The binder, a nanobody, covers a largely helical surface of a helix-turn-helix domain-containing protein from Eubacteriales. That surface includes a helix end with exposed backbone, a neighbouring patch of nonpolar and aromatic side chains, and an acidic stretch further along the chain. All structures here, and every gain, loss or tie in binding, come from computation rather than measurement.

Target: MNDRIKELRSALGMNQTEFGKQIGIKQTTVAGYENGTRAPSDAVVLSICREFHVSEAWLRDGIEPMYVAMDDSDELNRIFEEIGASDDELIKAAIRVYWRLDEREKAAIGKLTSDLVAELDKKKNPGE

Starting nanobody: EVQLVESGGGLVQAGGSLRLSCVASGIDLDDDPQAWYRQPPGNERDWVATITRGIGYYADSVKGRFTVSRDNAKNTLYLQMNSLEPEDTATYYCWDSEYKIWGQGTLVTVSS

The predicted pose of the binder on its target:
């Protein structure tokens, strides 16, 4: 476990002080975990896994993969943050226009999209 | 050749904004961590922000003012810096964790 805590911290580009601040622990505590003189509690292990999105099985036992799969909600929030920080004014305008549509207008776009996908699939699989 | 090239630095008044870019060549920026650091004049290089798997982590001094992001299609790492203060004056560097390489840096000067 101590080597994997160090591996995670080093991969994030943080020193022990910076890493500790993300999870609310002191630099000396992080140093103790990494050199094996202190064992993290279950609460600390869960805090590391939650904060950095790493697998508990990987952190405890070295079982790959290192990172947990992001759920759809986390991915969506990340995408919105990236769009907001970008220079892509076209996608920002598209989001605004779509969000301002009423329920009927959104349903029409949904139907058009579904019909388009189905029509393109006919071209890929004409013997269907 | 593998390299990272920062740009977008310059002189800005306090309260202003800048966006730094870091273009990678010879490698693909992906889900591995990339980070921004800064070196204030006469001081050590300090960690600023890390992005991994689309999640940003920030030093306390910049949290809420800076946003790290990545555009995989442009192979570019960004740092959006808002509400800039004179204490943010530094040379800013990007870093890639997979290849452990640094860019050349871009100077940001914030005047009061």
């Amino acid at each position: 476990m101590n080597d994997r805590i160090k591996e995670l911290r080093s991969a994030l580009g943080m020193n022990q002080t910076e890493f500790g601040k993300q999870i609310g622990i002191k630099q000396t505590t992080v140093a103790g975990y990494e050199n094996g003189t202190r064992a993290p509690s279950d609460a600390v292990v869960l805090s590391i896994c939650r904060e950095f999105h790493v697998s508990e099985a990987w952190l405890r036992d070295g079982i790959e993969p290192m990172y947990v799969a992001m759920d759809d909600s986390d991915e969506l929030n990340r995408i919105f943050e990236e769009i907001g920080a970008s220079d892509d004014e076209l996608i920002k305008a598209a989001i605004r226009v779509y969000w301002r549509l009423d329920e009927r207008e959104k349903a029409a776009i949904g139907k058009l999209t579904s019909d388009l996908v189905a029509e393109l699939d006919k071209k890929k699989n004409p013997g269907e | 050749e593998v390299q990272l090239v920062e740009s977008g630095g310059g002189l800005v008044q306090a309260g202003g904004s800048l966006r730094l870019s870091c273009v990678a060549s010879g490698i693909d920026l992906d889900d591995d961590p990339q980070a921004w650091y800064r070196q204030p004049p006469g001081n050590e290089r300090d960690w600023v922000a890390t992005i991994t798997r689309g999640i940003g982590y920030y030093a306390d001094s910049v949290k809420g003012r800076f946003t790290v992001s990545r555009d995989n299609a442009k192979n570019t790492l960004y740092l959006q810096m808002n509400s800039l203060e004179p204490e943010d004056t530094a040379t800013y560097y990007c870093w890639d964790s997979e290849y452990k390489i640094w860019g050349q840096g871009t100077l940001v000067t914030v005047s009061s």

Residues are numbered sequentially along each chain, without an antibody numbering scheme. Every change is made in the binder, on the running best, which is initially the starting design.

## Variant 1

The changes are Arg53Asn/Lys100Asn. In CDR2, Arg53 lies against target Tyr67 and hydrogen-bonds to the target's Val68 backbone, while Lys100 in CDR3 has no lasting contact. The variant is predicted to bind far more weakly, and its placement is uncertain. Asparagine may cover the tyrosine poorly, though the two changes are not separated.

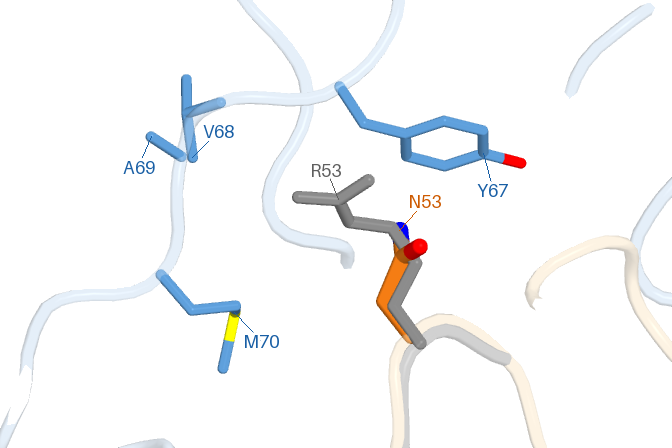
Arg53Asn, laid onto the earlier pose near target Tyr67 and Val68, with the old side chain gray, the new one orange and target residues blue. Each close-up shows one of several predicted models, with close polar atoms joined by dashes; some don't hold up in repeat predictions, and the text doesn't count them.

## Variant 2

Tyr58Asn/Trp95Ile replaces two aromatic residues. The backbone of Tyr58 (CDR2) hydrogen-bonds to target Gln22, and Trp95 (CDR3) rests on target Gly13. Predicted binding is much weaker, with no reliable pose. Glycine leaves its backbone open to a flat ring, which isoleucine may replace badly, but either change could be responsible.

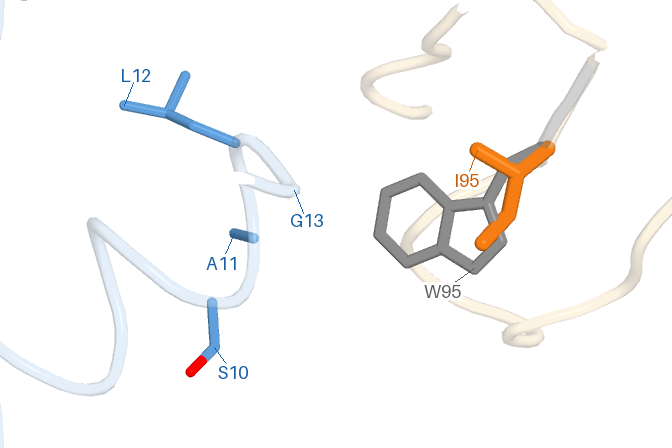
Trp95Ile, laid onto the earlier pose beside target Ala11 to Gly13.

## Variant 3

Next comes Ile55Tyr/Glu98Lys. Ile55 in CDR2 touches target His53 and Met70, and Glu98 in CDR3 has no steady partner. This variant is predicted to bind more tightly and becomes the running best. Tyr55 keeps both contacts and also packs against and hydrogen-bonds to target Asp74, although framework Arg19 loses its hydrogen bond to the target's Ala85 backbone. Lys98 makes no stable contact, so the tyrosine is the likelier contributor.

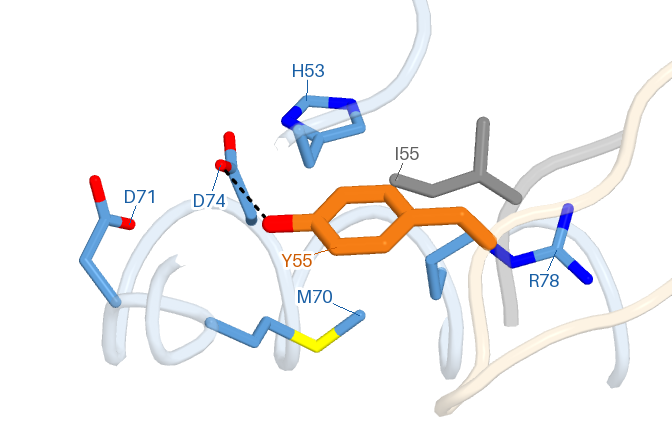
Ile55Tyr among target His53, Met70 and Asp74.

## Variant 4

Thr50Asp/Gly56Arg introduces two charges into CDR2. Thr50 packs against target Leu12 and hydrogen-bonds to its backbone, while Gly56 grazes target Arg78. The pair is predicted to bind far more weakly and cannot be placed with confidence. A carboxylate beside leucine and an arginine near another arginine are both plausible liabilities.

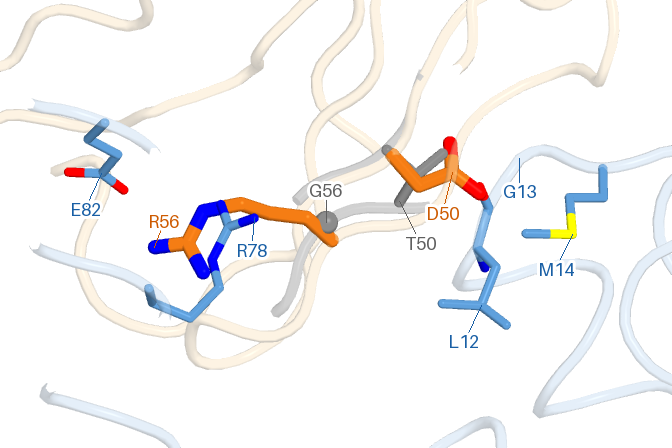
Thr50Asp/Gly56Arg, laid onto the earlier pose near target Leu12 and Arg78.

## Variant 5

Thr52Ala trims a CDR2 side chain that only brushes target Leu12 and Tyr67. Tighter binding is predicted, and the change is carried forward. Ala52 retains just a light touch on Leu12, so the contacts do not explain the gain.

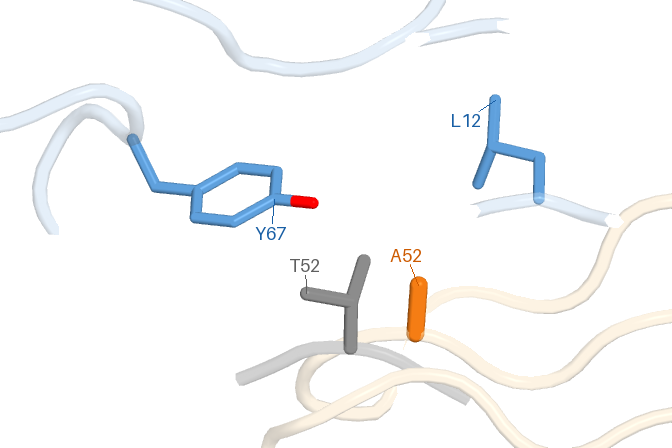
Thr52Ala beside target Leu12 and Tyr67.

## Variant 6

Arg53Trp/Tyr55Leu replaces the arginine at target Tyr67 and Val68 and the tyrosine spanning target His53, Met70 and Asp74. The variant is expected to bind much more weakly. Trp53 still meets Tyr67, but Leu55 reaches only target His53. Both residues' hydrogen bonds disappear, which with the reduced packing may account for the decline.

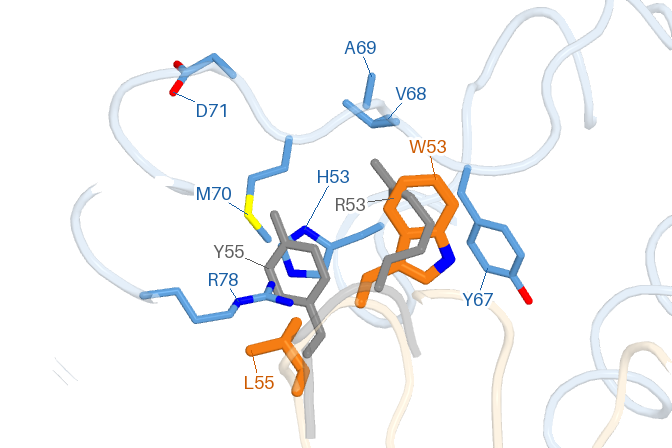
Arg53Trp/Tyr55Leu near target His53, Tyr67 and Met70.

## Variant 7

Thr50Leu/Tyr57Leu alters the threonine at target Leu12 and a CDR2 tyrosine that packs against target Leu12, Met14, Glu51 and Phe52 while hydrogen-bonding to the Glu51 backbone. Binding is predicted to be far weaker, and no trustworthy pose emerges. Leucine's side chain can supply neither hydrogen bond, so nonpolar bulk may be insufficient at one or both sites.

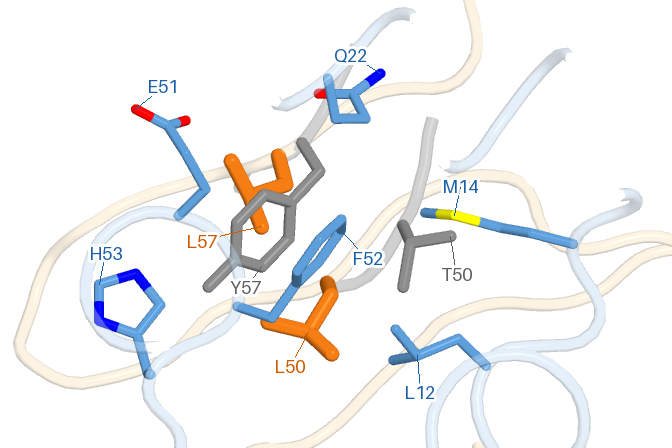
Thr50Leu/Tyr57Leu near target Leu12, Met14, Glu51 and Phe52.

## Variant 8

Tyr55Glu puts an acid in place of the ring touching target His53, Met70 and Asp74. This single change is predicted to weaken binding greatly. Glu55 only skims target His53, probably because it lacks the ring's surface and is repelled by Asp74. Elsewhere, binder Tyr57 and Asp60 gain contacts with target Gln22 and Lys21 respectively, while binder Tyr58 loses its bond to Gln22.

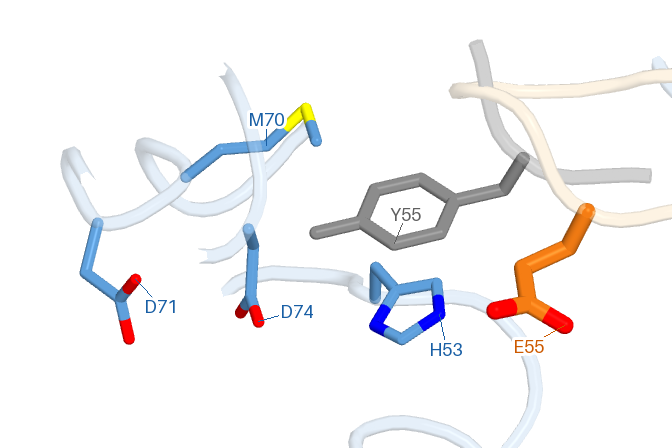
Tyr55Glu near target His53, Met70 and Asp74.

## Variant 9

Asp31Asn/Tyr55Leu changes a CDR1 residue without a steady partner, along with the tyrosine bonded to target Asp74. Much weaker binding is predicted. Asn31 likewise stays out of contact, and Leu55 holds only target His53. Losing Met70 and Asp74 is the visible cost, though an indirect effect of Asn31 remains possible.

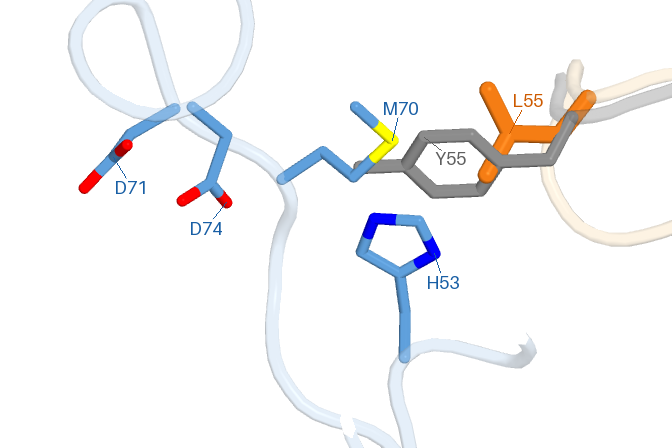
Tyr55Leu near target His53, Met70 and Asp74.

## Variant 10

Tyr57Arg replaces the ring set among target Leu12, Met14, Glu51 and Phe52. The variant is predicted to bind far more weakly, with no dependable placement. Although Glu51 is acidic, the tyrosine bonds to its backbone, and the mostly nonpolar surroundings probably suit a charge poorly.

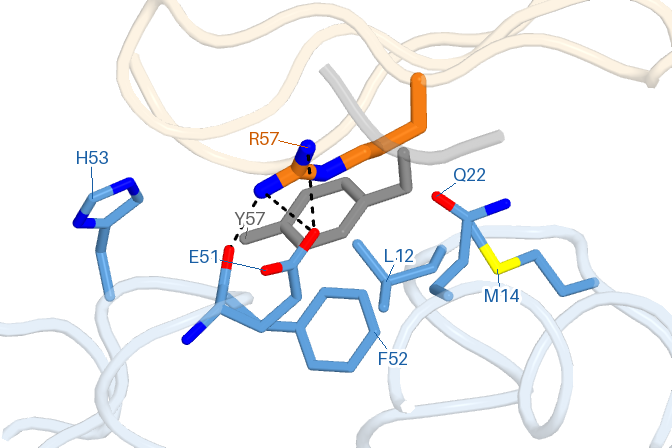
Tyr57Arg among target Leu12, Met14, Glu51 and Phe52.

## Variant 11

Thr50Asp now appears alone, replacing the threonine that packs and hydrogen-bonds at target Leu12. Predicted binding falls sharply, and the pose is unresolved. Aspartate is therefore enough to produce a loss like that of variant 4. It lacks threonine's methyl group and probably cannot donate the hydrogen bond that the target backbone accepts.

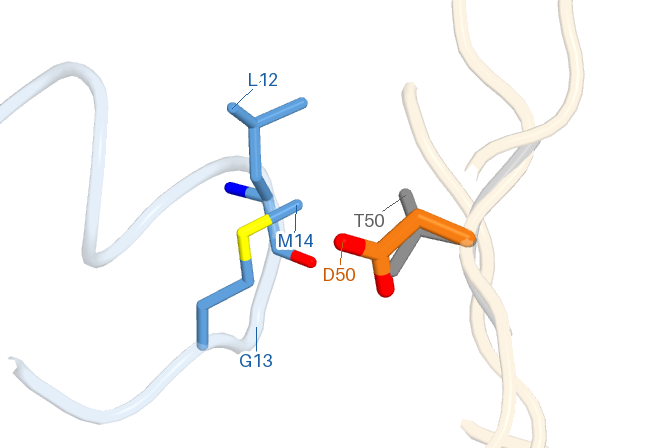
Thr50Asp, laid onto the earlier pose beside target Leu12 to Met14.

## Variant 12

Pro33Ile/Tyr57Gln changes the CDR1 proline on target Ala11 and Leu12 and the tyrosine in the Met14 and Phe52 patch. The pair is predicted to bind much more weakly. Ile33 meets target Ala11 and Tyr67, while Gln57 keeps Met14, Phe52 and the Glu51 backbone bond. Neither packs on Leu12, a possible cause. Binder Arg53 also loses its hydrogen bond, and new contacts from binder Ala52 and Ser97 do not compensate.

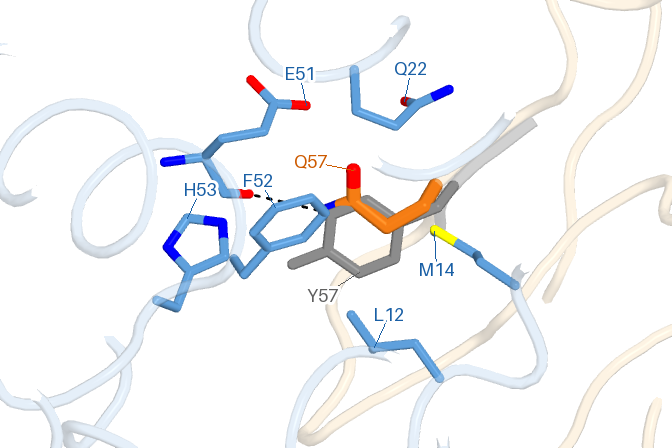
Tyr57Gln near target Leu12, Met14, Glu51 and Phe52.

## Variant 13

In Gly54Leu/Trp95Asp, the CDR2 glycine lightly touches target Met70 and Arg78, and the tryptophan covers target Gly13. This variant is predicted to bind more weakly. Leu54 packs against target Met70, Glu75 and Arg78, and binder Arg53 gains Met70, but Asp95 has no steady partner. Uncovering Gly13 may outweigh the added packing, or the loop may need glycine's flexibility.

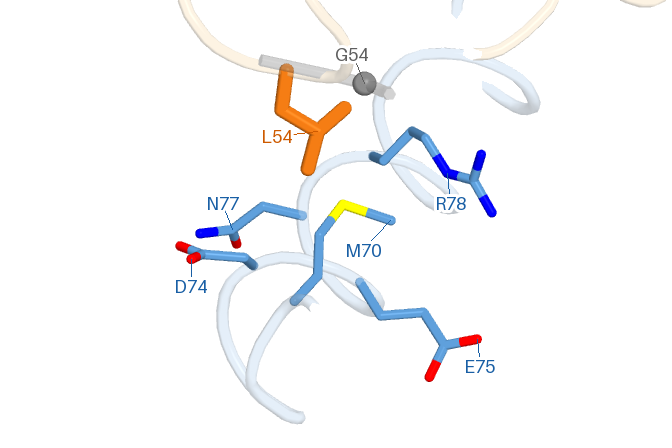
Gly54Leu near target Met70, Glu75 and Arg78.

## Variant 14

Tyr55Leu alone removes the ring that bridges target His53, Met70 and Asp74. Weaker binding is predicted, though less severely than in variants 6 and 9. Here Leu55 packs against target His53, Met70 and Arg78 but misses Asp74, suggesting that nonpolar packing cannot replace tyrosine's reach and hydroxyl.

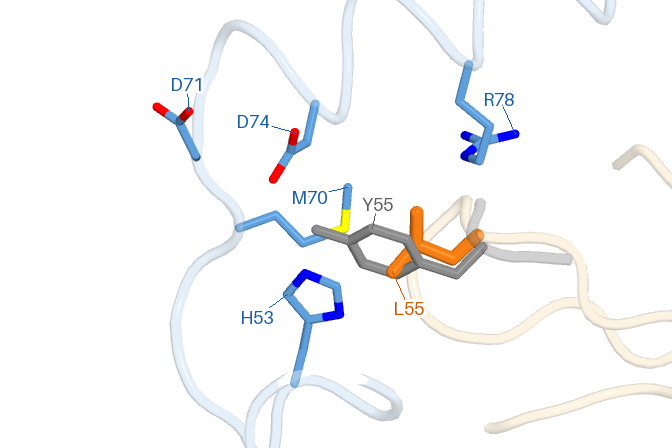
Tyr55Leu among target His53, Met70, Asp74 and Arg78.

## Variant 15

Pro33Phe/Arg53Met alters the proline on target Ala11 and Leu12 and the arginine at target Tyr67 and Val68. The variant is predicted to bind far more weakly, and its position is unclear. Phenylalanine may crowd the helix end, but methionine's share cannot be separated.

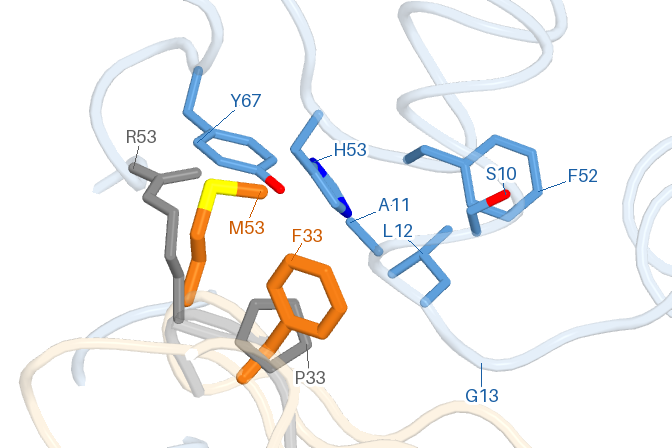
Pro33Phe/Arg53Met, laid onto the earlier pose near target Ala11, Leu12 and Tyr67.

## Variant 16

Gly54Asp/Tyr55Val changes the glycine skirting target Met70 and Arg78 and the tyrosine that reaches target Asp74. Binding is predicted to weaken. Asp54 makes only glancing contact with Arg78 despite its opposite charge, and Val55 retains just target His53. Valine is probably too short to span this site.

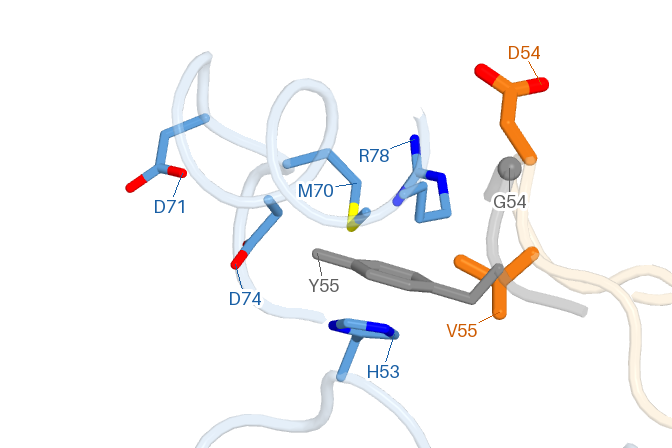
Gly54Asp/Tyr55Val near target His53, Asp74 and Arg78.

## Variant 17

Arg53Lys keeps the positive charge of the residue that packs on target Tyr67 and bonds to the target's Val68 backbone. Predicted binding is about the same, and the running best stands. Lys53 keeps Tyr67 without the hydrogen bond, which suggests that bond is dispensable. Binder Tyr57 also stops packing on target Glu51.

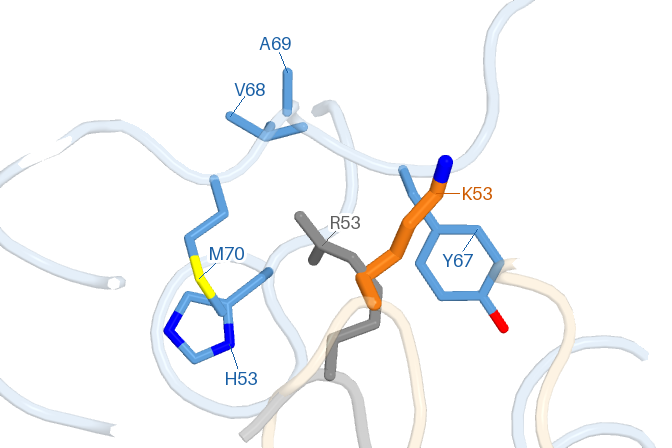
Arg53Lys beside target Tyr67 and Val68.

## Variant 18

Asp31Ser/Tyr57Gln changes the non-contacting CDR1 aspartate and the tyrosine among target Leu12, Met14, Glu51 and Phe52. The pair is predicted to bind much more weakly. Ser31 finds no steady partner, and binder Arg53 loses its hydrogen bond. As in variant 12, Gln57 keeps the Glu51 backbone bond but loses packing on Leu12 and Glu51, suggesting that the ring itself matters.

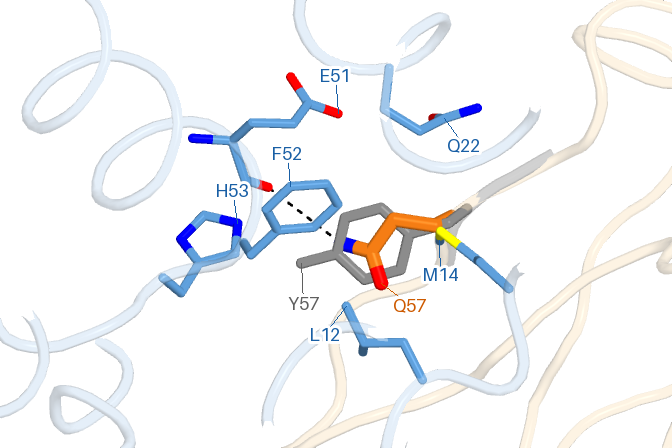
Tyr57Gln beside target Leu12, Met14, Glu51 and Phe52.

## Variant 19

Arg53His/Lys100Asn changes the arginine at target Tyr67 and Val68 and the lysine with no lasting contact. The variant is predicted to bind more tightly and becomes the running best. Binder His53 packs on Tyr67 without the Val68 bond, Asn100 has no steady partner, and binder Tyr57 stops packing on target Glu51. Histidine's compact ring may suit Tyr67, but the contacts neither explain the gain nor show which change provides it.

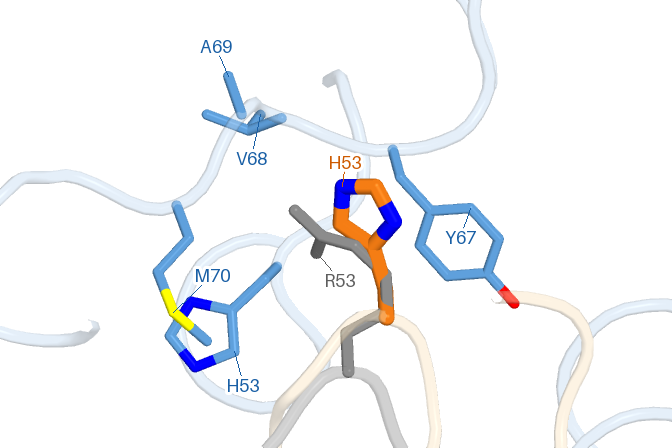
Arg53His beside target Tyr67 and Val68.

## What the target favors

Variant 19 is the overall best. It carries Thr52Ala/Arg53His/Ile55Tyr/Glu98Lys/Lys100Asn, has a confidently modelled interface and is predicted to bind far more tightly than the starting design.

Final nanobody: EVQLVESGGGLVQAGGSLRLSCVASGIDLDDDPQAWYRQPPGNERDWVATIAHGYGYYADSVKGRFTVSRDNAKNTLYLQMNSLEPEDTATYYCWDSKYNIWGQGTLVTVSS

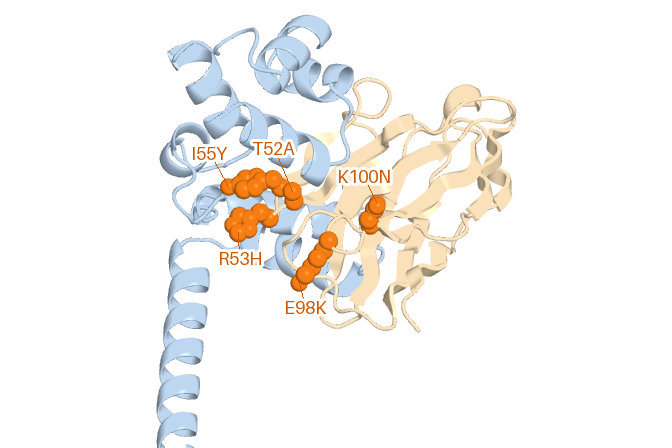
The final complex, with the target pale blue, the binder pale orange and side chains that differ from the start as orange spheres.

The predictions favor an interface centred on CDR2. Binder position 50 suits a small hydrogen-bond donor, threonine, against target Leu12. Tyrosine at 57 covers the target's Met14 and Phe52 patch while bonding to the Glu51 backbone, and tyrosine at 55 spans target His53 and Met70 to bond with Asp74. Alanine is preferred to threonine at 52. Position 53 accepts histidine, arginine or lysine against target Tyr67, although packing alone does not explain this preference.

Binder Pro33, Gly54, Tyr58 and Trp95 seem worth retaining, though each is changed only in pairs. Further support, untested by substitution, comes from binder Tyr37, Trp47 and Ser97 around target Ala11 to Glu18, and from framework contacts with target Arg78, Glu82 and Ala85.

The clearest things to avoid, according to the predictions, are an acid at binder position 50 or 55, arginine at 57, and smaller side chains in place of the tyrosines at 55 and 57.